# Reading a minibinder interface, swap by swap

The target is a regulator of polyketide synthase expression from Mycobacteriaceae, possibly just one domain of it. The binder is a 91-residue helical miniprotein.

Target sequence: MLGKAYGPDRLHDLVHPGIVGLIEQRRDDLLRTLETYLANGGDVRRTSEELFLHRSTLYYRLEKLTEAVGGDLSDGETRFELMLSLRLARLAGLYHPDSTDV

Starting binder: SEDERELRRIRRALRNLDEEEKMRVARALIRYLEKIEQRLRRRAEREGLEEEEARALFRIALREIREVFRGLPPEAQEAFDEFERRRLEEQ

A model of the two together, with the target as the first chain:
């Protein structure tokens, strides 16, 4: 709602720069992986099961996410900061996690 | 709705933390708000973002983070309330 009133350039200030980068690169695969990992509290096994990925594939994606975000994804403070950033990105209209169904 | 589903996922993750971890997260989220405020202030100075528009954008972040803080201990909620109150008094 409010995102449509302000345009995307103004709303980038609400979102972690690394996440903005992933959105601009259209890395929906990495964004969904990050969202699921964060929602599971960094639990790799539950995340790989929910995404139907082999653990080696998940670790590879987490490495790419770490490069993009520039932080330690195993750190709880970082994980919650990123969870909030993803929520703000979605509410701002920058990111739509389930848009492939439409 | 996807908003409600996402918020439920965040609150579930918070429940898995002990009290010390919850307080560290609370402080991290307040620091995240400070980073947003700094970015908005810099844009107002350099790019002509109007003050009212900057305030409106910051209030979006405050509202969403308040929803996360409802799942945190009373001490964290008090810290957030103080943070928010000081920003509102500056107007």
């Amino acid at each position: 709602m409010l995102g449509k009133a302000y345009g995307p350039d103004r709303l980038h200030d609400l979102v972690h720069p690394g996440i903005v980068g992933l959105i601009e690169q259209r890395r929906d695969d990495l964004l969904r992986t990050l969202e699921t990992y964060l929602a599971n509290g960094g639990d790799v096994r539950r995340t790989s099961e929910e995404l139907f990925l082999h653990r080696s594939t998940l670790y590879y994606r987490l490495e790419k996410l770490t490069e993009a975000v520039g932080g330690d994804l195993s750190d709880g403070e970082t994980r919650f900061e990123l969870m909030l950033s993803l929520r703000l990105a979605r509410l701002a209209g920058l990111y739509h996690p389930d848009s492939t169904d439409v | 709705s996807e908003d409600e589903r996402e918020l439920r996922r965040i609150r579930r993750a918070l429940r898995n933390l002990d009290e010390e971890e919850k307080m560290r997260v609370a402080r991290a989220l307040i620091r995240y708000l400070e980073k947003i405020e700094q970015r908005l202030r810099r844009r107002a100075e350099r790019e002509g973002l109007e003050e009212e528009e900057a305030r409106a954008l910051f209030r979006i972040a405050l509202r969403e983070i308040r929803e996360v803080f409802r799942g945190l201990p009373p001490e964290a909620q008090e810290a957030f309330d103080e943070f928010e109150r000081r920003r509102l008094e500056e107007q």

The site is mostly helical. On the target, Leu2, Leu14, Phe80, Met83, Leu84, Leu88 and Leu91 offer nonpolar surface, while Arg10, Asp13, Glu77, Arg87 and Arg90 supply charge.

All structures and binding changes here come from computation, not laboratory measurement. Each design makes swaps in the binder and is compared with the parent sequence, the best one so far.

## R39P and I65T

Assuming the binder acquires R39P and I65T, the complex is predicted to be much less stable. In the parent sequence, Arg39 hydrogen-bonds to the backbone of target Asp13, and Ile65 rests against target Leu84. No reliable arrangement emerges for the variant. Proline may disrupt helix 2, while threonine offers less nonpolar surface.

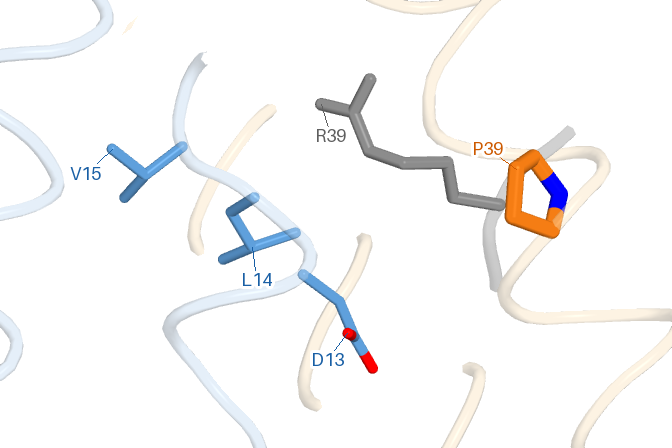
R39P near target Asp13, Leu14 and Val15, with the old side chain gray, the new one orange and target residues blue. Here and below, any dashes link polar atoms that lie close in one sampled model; some don't hold up in repeat predictions, and the text doesn't count them.

## Y32N and R39I

As a result of Y32N and R39I, much predicted affinity is lost. Binder Tyr32 lies against target Glu81 and Leu84 and hydrogen-bonds to target Ser85 and the Leu14 backbone. Asparagine probably cannot span this space, and isoleucine lacks arginine's hydrogen-bonding tip. The variant's placement is uncertain.

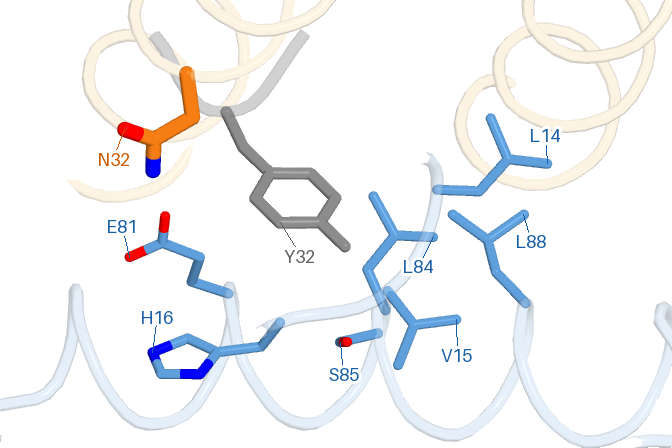
Y32N, overlaid on the parent's pose, near target Leu14, Glu81, Leu84 and Ser85.

## A13L, I36M and I65F

For A13L, I36M and I65F, the prediction is sharply reduced binding. The original side chains touch target Phe80, Leu14 and Leu84, respectively. Every replacement is still hydrophobic, so shape may be the problem, but without a dependable model we cannot say where.

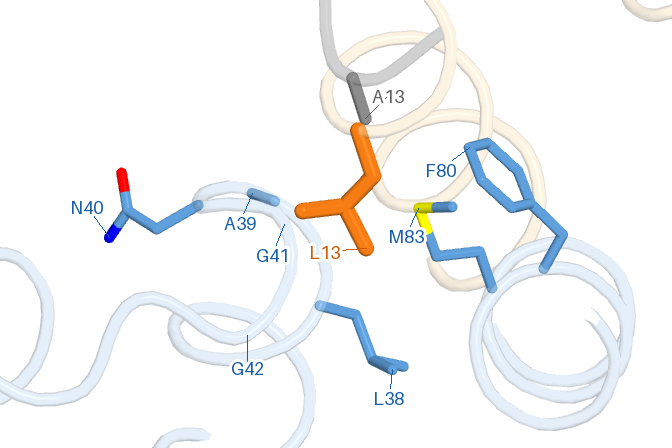
A13L, overlaid on the parent's pose, near target Ala39, Phe80 and Met83.

## D3E, I10M and V25I

With D3E, I10M and V25I, the complex is expected to be more stable. Binder Glu3 keeps the backbone hydrogen bond to target Arg87, and Met10 stays against target Met83. Ile25 retains valine's contact with target Phe80 and also reaches Glu77, while binder Arg39 now meets target Pro17. Slightly longer side chains plausibly fill the interface better. This design becomes the parent sequence.

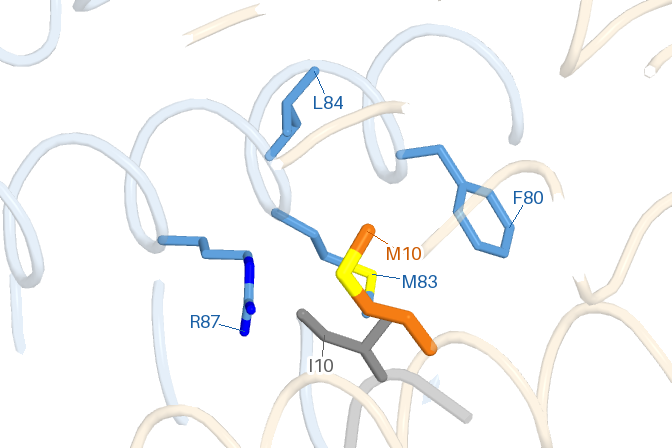
I10M among target Phe80, Met83, Leu84 and Arg87.

## R43I and I65M

R43I and I65M bring a large loss of predicted affinity. Binder Arg43 forms a salt bridge with target Asp13 and a hydrogen bond to the target Asp9 backbone; isoleucine merely touches Asp13. Binder Glu53 also loses its bridge to target Arg10. Since Met65 still meets target Leu84, the missing polar links are the likelier cause.

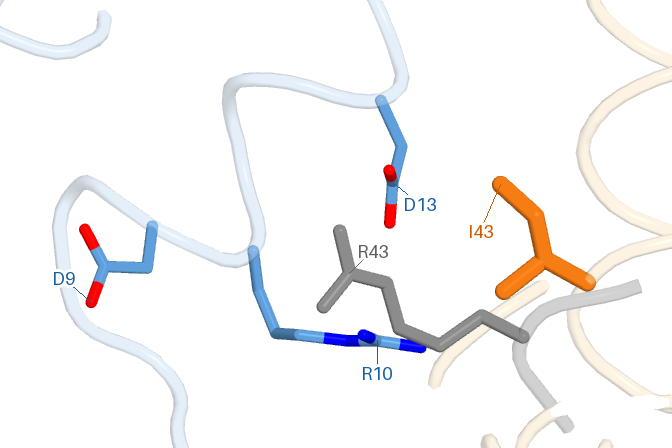
R43I beside target Asp9, Arg10 and Asp13.

## E2I, R43E and E64D

The computed verdict on E2I, R43E and E64D is far weaker binding. Binder Glu2 only grazes target Arg90, but Arg43 and Glu64 form salt bridges with target Asp13 and Arg87. Glutamate at 43 would face a like charge, and aspartate at 64 may fall short. Both are inferences, as the variant cannot be placed reliably.

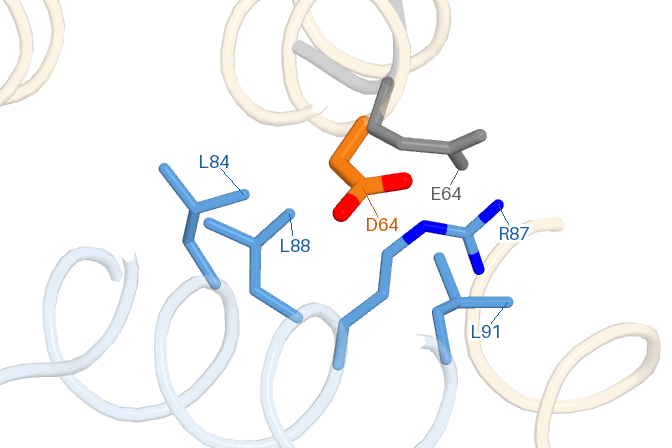
E64D, overlaid on the parent's pose, near target Leu84, Arg87, Leu88 and Leu91.

## L17I and E64Q

Should the binder acquire L17I and E64Q, the modelled complex is less stable. Binder Ile17 sits closer to target Phe80 than leucine does. Gln64 still lies against target Leu88 and Leu91, but the salt bridge to target Arg87 becomes a neutral hydrogen bond, suggesting that the charge matters.

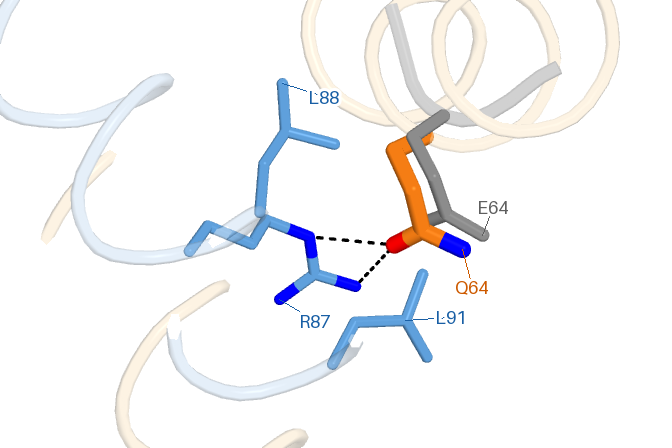
E64Q beside target Arg87, Leu88 and Leu91.

## E2G, E6L and I60A

Following E2G, E6L and I60A, predicted affinity falls. Binder position 2 remains peripheral. Leu6 trades a salt bridge with target Arg90 for contacts with target Glu35, Leu86 and Arg87. Where Ile60 leans on target Leu2 and Tyr6, alanine scarcely reaches Leu2, probably leaving a gap.

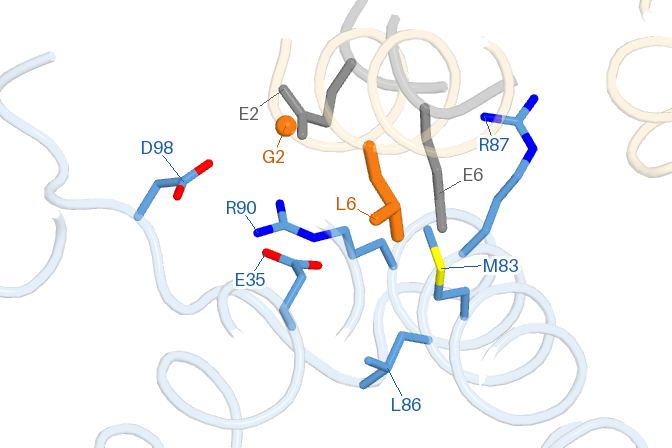
E6L and E2G near target Glu35, Leu86, Arg87, Arg90 and Asp98.

## I36Y, L49D and L57F

For I36Y, L49D and L57F, we get a prediction of greatly reduced binding. The original residues touch target Leu14, Arg10 and Tyr6, respectively. The new rings might crowd the interface, and aspartate removes nonpolar surface, but the modelled position is too uncertain to tell.

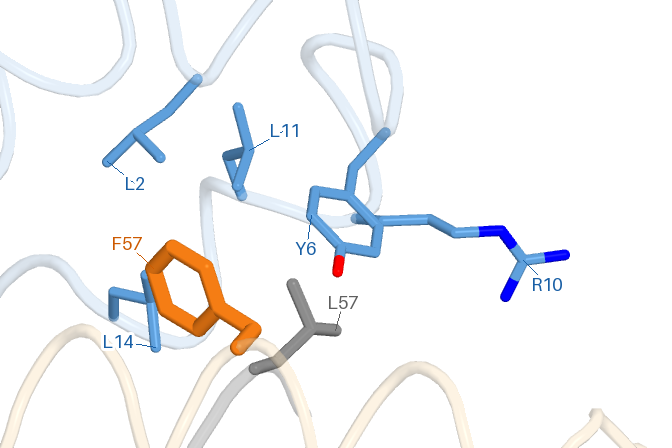
L57F, overlaid on the parent's pose, near target Tyr6, Arg10, Leu11 and Leu14.

## L7K, A13V and E53Q

Given L7K, A13V and E53Q, the complex should be much less stable, according to the prediction. Binder Lys7 brings positive charge next to target Arg87, and Gln53 gives up the salt bridge with target Arg10 and the contact with Tyr6. Val13 still touches target Phe80, so the charge changes look more responsible.

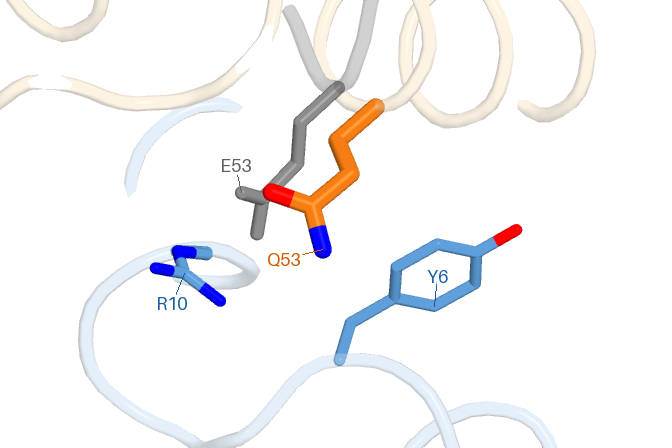
E53Q beside target Tyr6 and Arg10.

## R8E, M10L and L29I

As a result of R8E, M10L and L29I, computed affinity drops steeply. Binder position 8 has no lasting target contact either way. Leu10 touches target Phe80 as well as Met83, while Ile29 shifts from target Phe80 to Leu84, which binder Ile65 no longer meets. These modest rearrangements do not readily explain so large a drop.

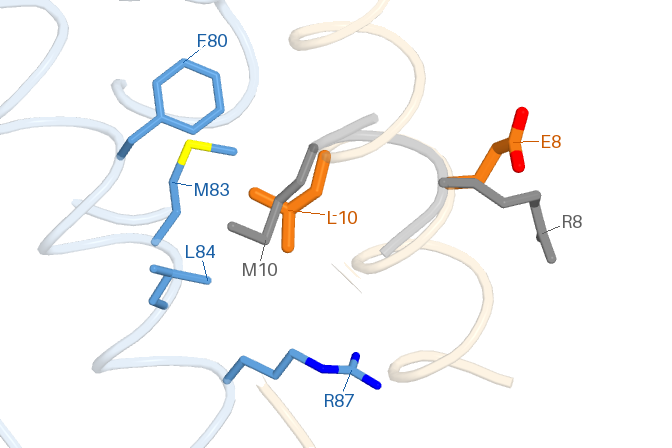
M10L and R8E, shown with target Phe80, Met83, Leu84 and Arg87.

## L49M and I60F

The prediction for L49M and I60F is enhanced binding. Binder Met49 preserves the contact with target Arg10. Phe60 keeps target Leu2, leaves Tyr6 and reaches Leu14 and Leu91. A broad ring plausibly suits this leucine patch, consistent with the earlier decline in the design carrying alanine. Although binder Arg24 loses its salt bridge to target Glu77, this design becomes the parent sequence.

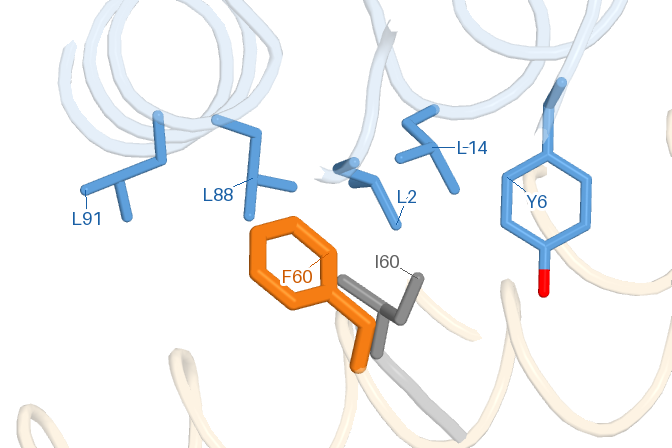
I60F among target Leu2, Tyr6, Leu14, Leu88 and Leu91.

## L14I, R24H and L57Q

Assuming L14I, R24H and L57Q, the predicted complex is less stable. Binder Ile14 still meets target Phe80, and His24 settles against target Glu77. Gln57 hydrogen-bonds to the target Arg10 backbone and touches Leu11, but abandons leucine's contacts with target Leu2 and Tyr6. The new bond may not repay that lost packing.

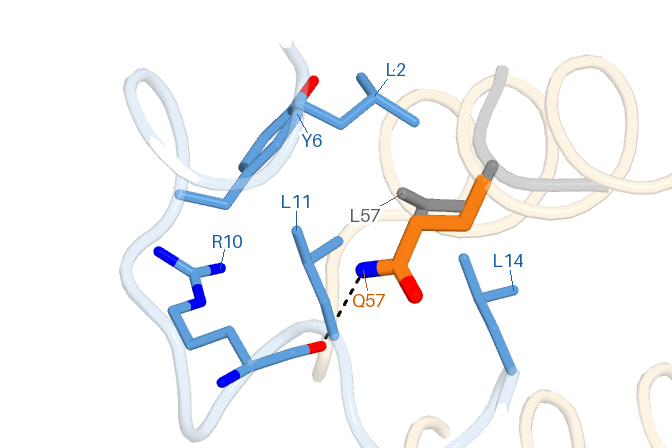
L57Q among target Leu2, Tyr6, Arg10, Leu11 and Leu14.

## E6D and L57F

With E6D and L57F, predicted affinity is lost. Binder Glu6 bridges to target Arg87 and Arg90, whereas the shorter aspartate holds only Arg90. Phe57 leaves target Leu2 and adds Leu11 and Leu14. Both designs containing this ring fare worse, hinting at poor fit, though neither isolates it.

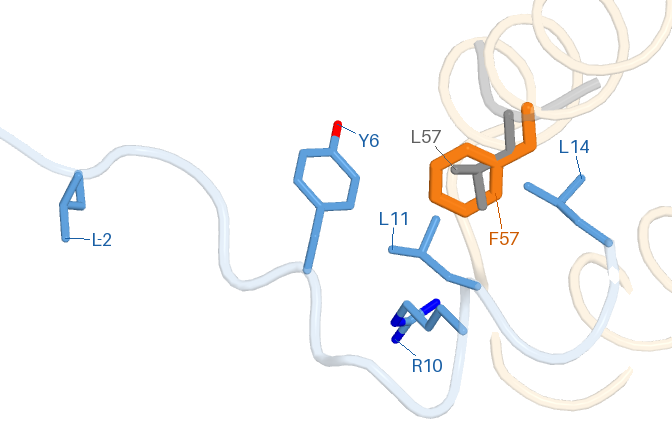
L57F among target Leu2, Tyr6, Arg10, Leu11 and Leu14.

## M23L and L29M

The modelled effect of M23L and L29M on binding is about nil. Binder position 23 makes no persistent target contact. Met29 extends from target Phe80 to Glu81 and Leu84, while binder Leu17 slips off Phe80 and Arg39 off target Pro17. Gains and losses may cancel, and the parent sequence stays.

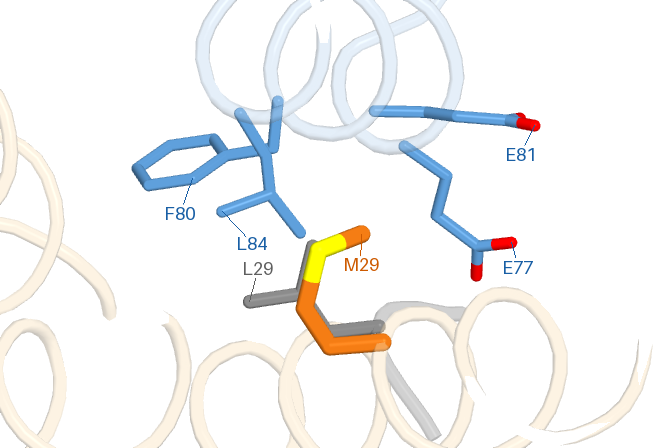
L29M near target Glu77, Phe80, Glu81 and Leu84.

## E6Q, A13Y and L29M

If the binder acquires E6Q, A13Y and L29M, the complex is predicted to be more stable. Binder Glu6 sits near the like-charged target Glu35; glutamine hydrogen-bonds to it instead, at the price of the salt bridges to target Arg87 and Arg90. Tyr13 sets a ring against target Phe80, and Met29 spreads as before. Since L29M brought no net gain alongside M23L, the other swaps probably contribute. All are kept.

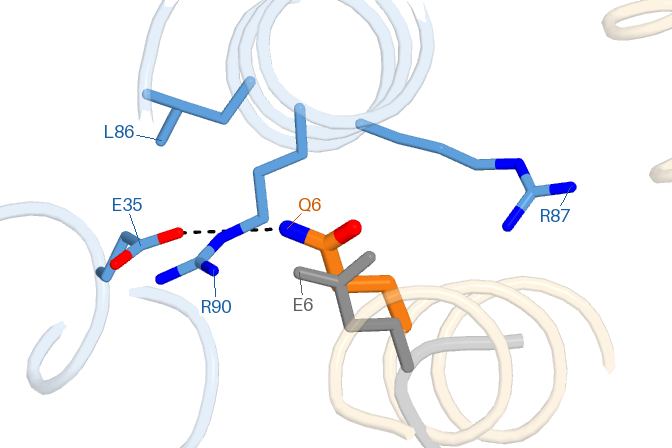
E6Q among target Glu35, Leu86, Arg87 and Arg90.

## The resulting binder

The best design carries D3E, E6Q, I10M, A13Y, V25I, L29M, L49M and I60F. Its predicted binding is far better than the start's, and its interface is modelled with confidence.

Final binder: SEEERQLRRMRRYLRNLDEEEKMRIARAMIRYLEKIEQRLRRRAEREGMEEEEARALFRFALREIREVFRGLPPEAQEAFDEFERRRLEEQ

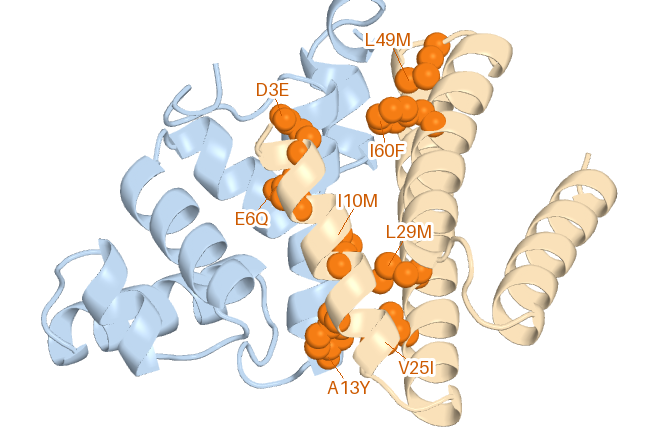
The whole complex, with the target pale blue, the binder pale orange and side chains that differ from the start as orange spheres.

## What this target wants

The predictions favor generous nonpolar cover around target Phe80, Met83 and Leu84, supplied by binder Met10, Tyr13, Leu14, Ile25, Met29 and Ile65. They also favor binder Phe60 against the target's leucine patch, with Ile36 and Leu57 alongside, and Tyr32 for both packing and hydrogen bonding.

Around this core, they favor binder Arg39 and Arg43 facing target Asp13, binder Glu53 facing target Arg10, and binder Glu64 facing target Arg87. At binder position 6, between opposite target charges, neutral glutamine appears suitable.

They discourage removing or reversing the charges at binder positions 39, 43, 53 and 64, adding positive charge beside target Arg87, shrinking position 60, and placing rings at 36, 57 or 65. Because the swaps always come in groups, each single-residue preference remains an inference.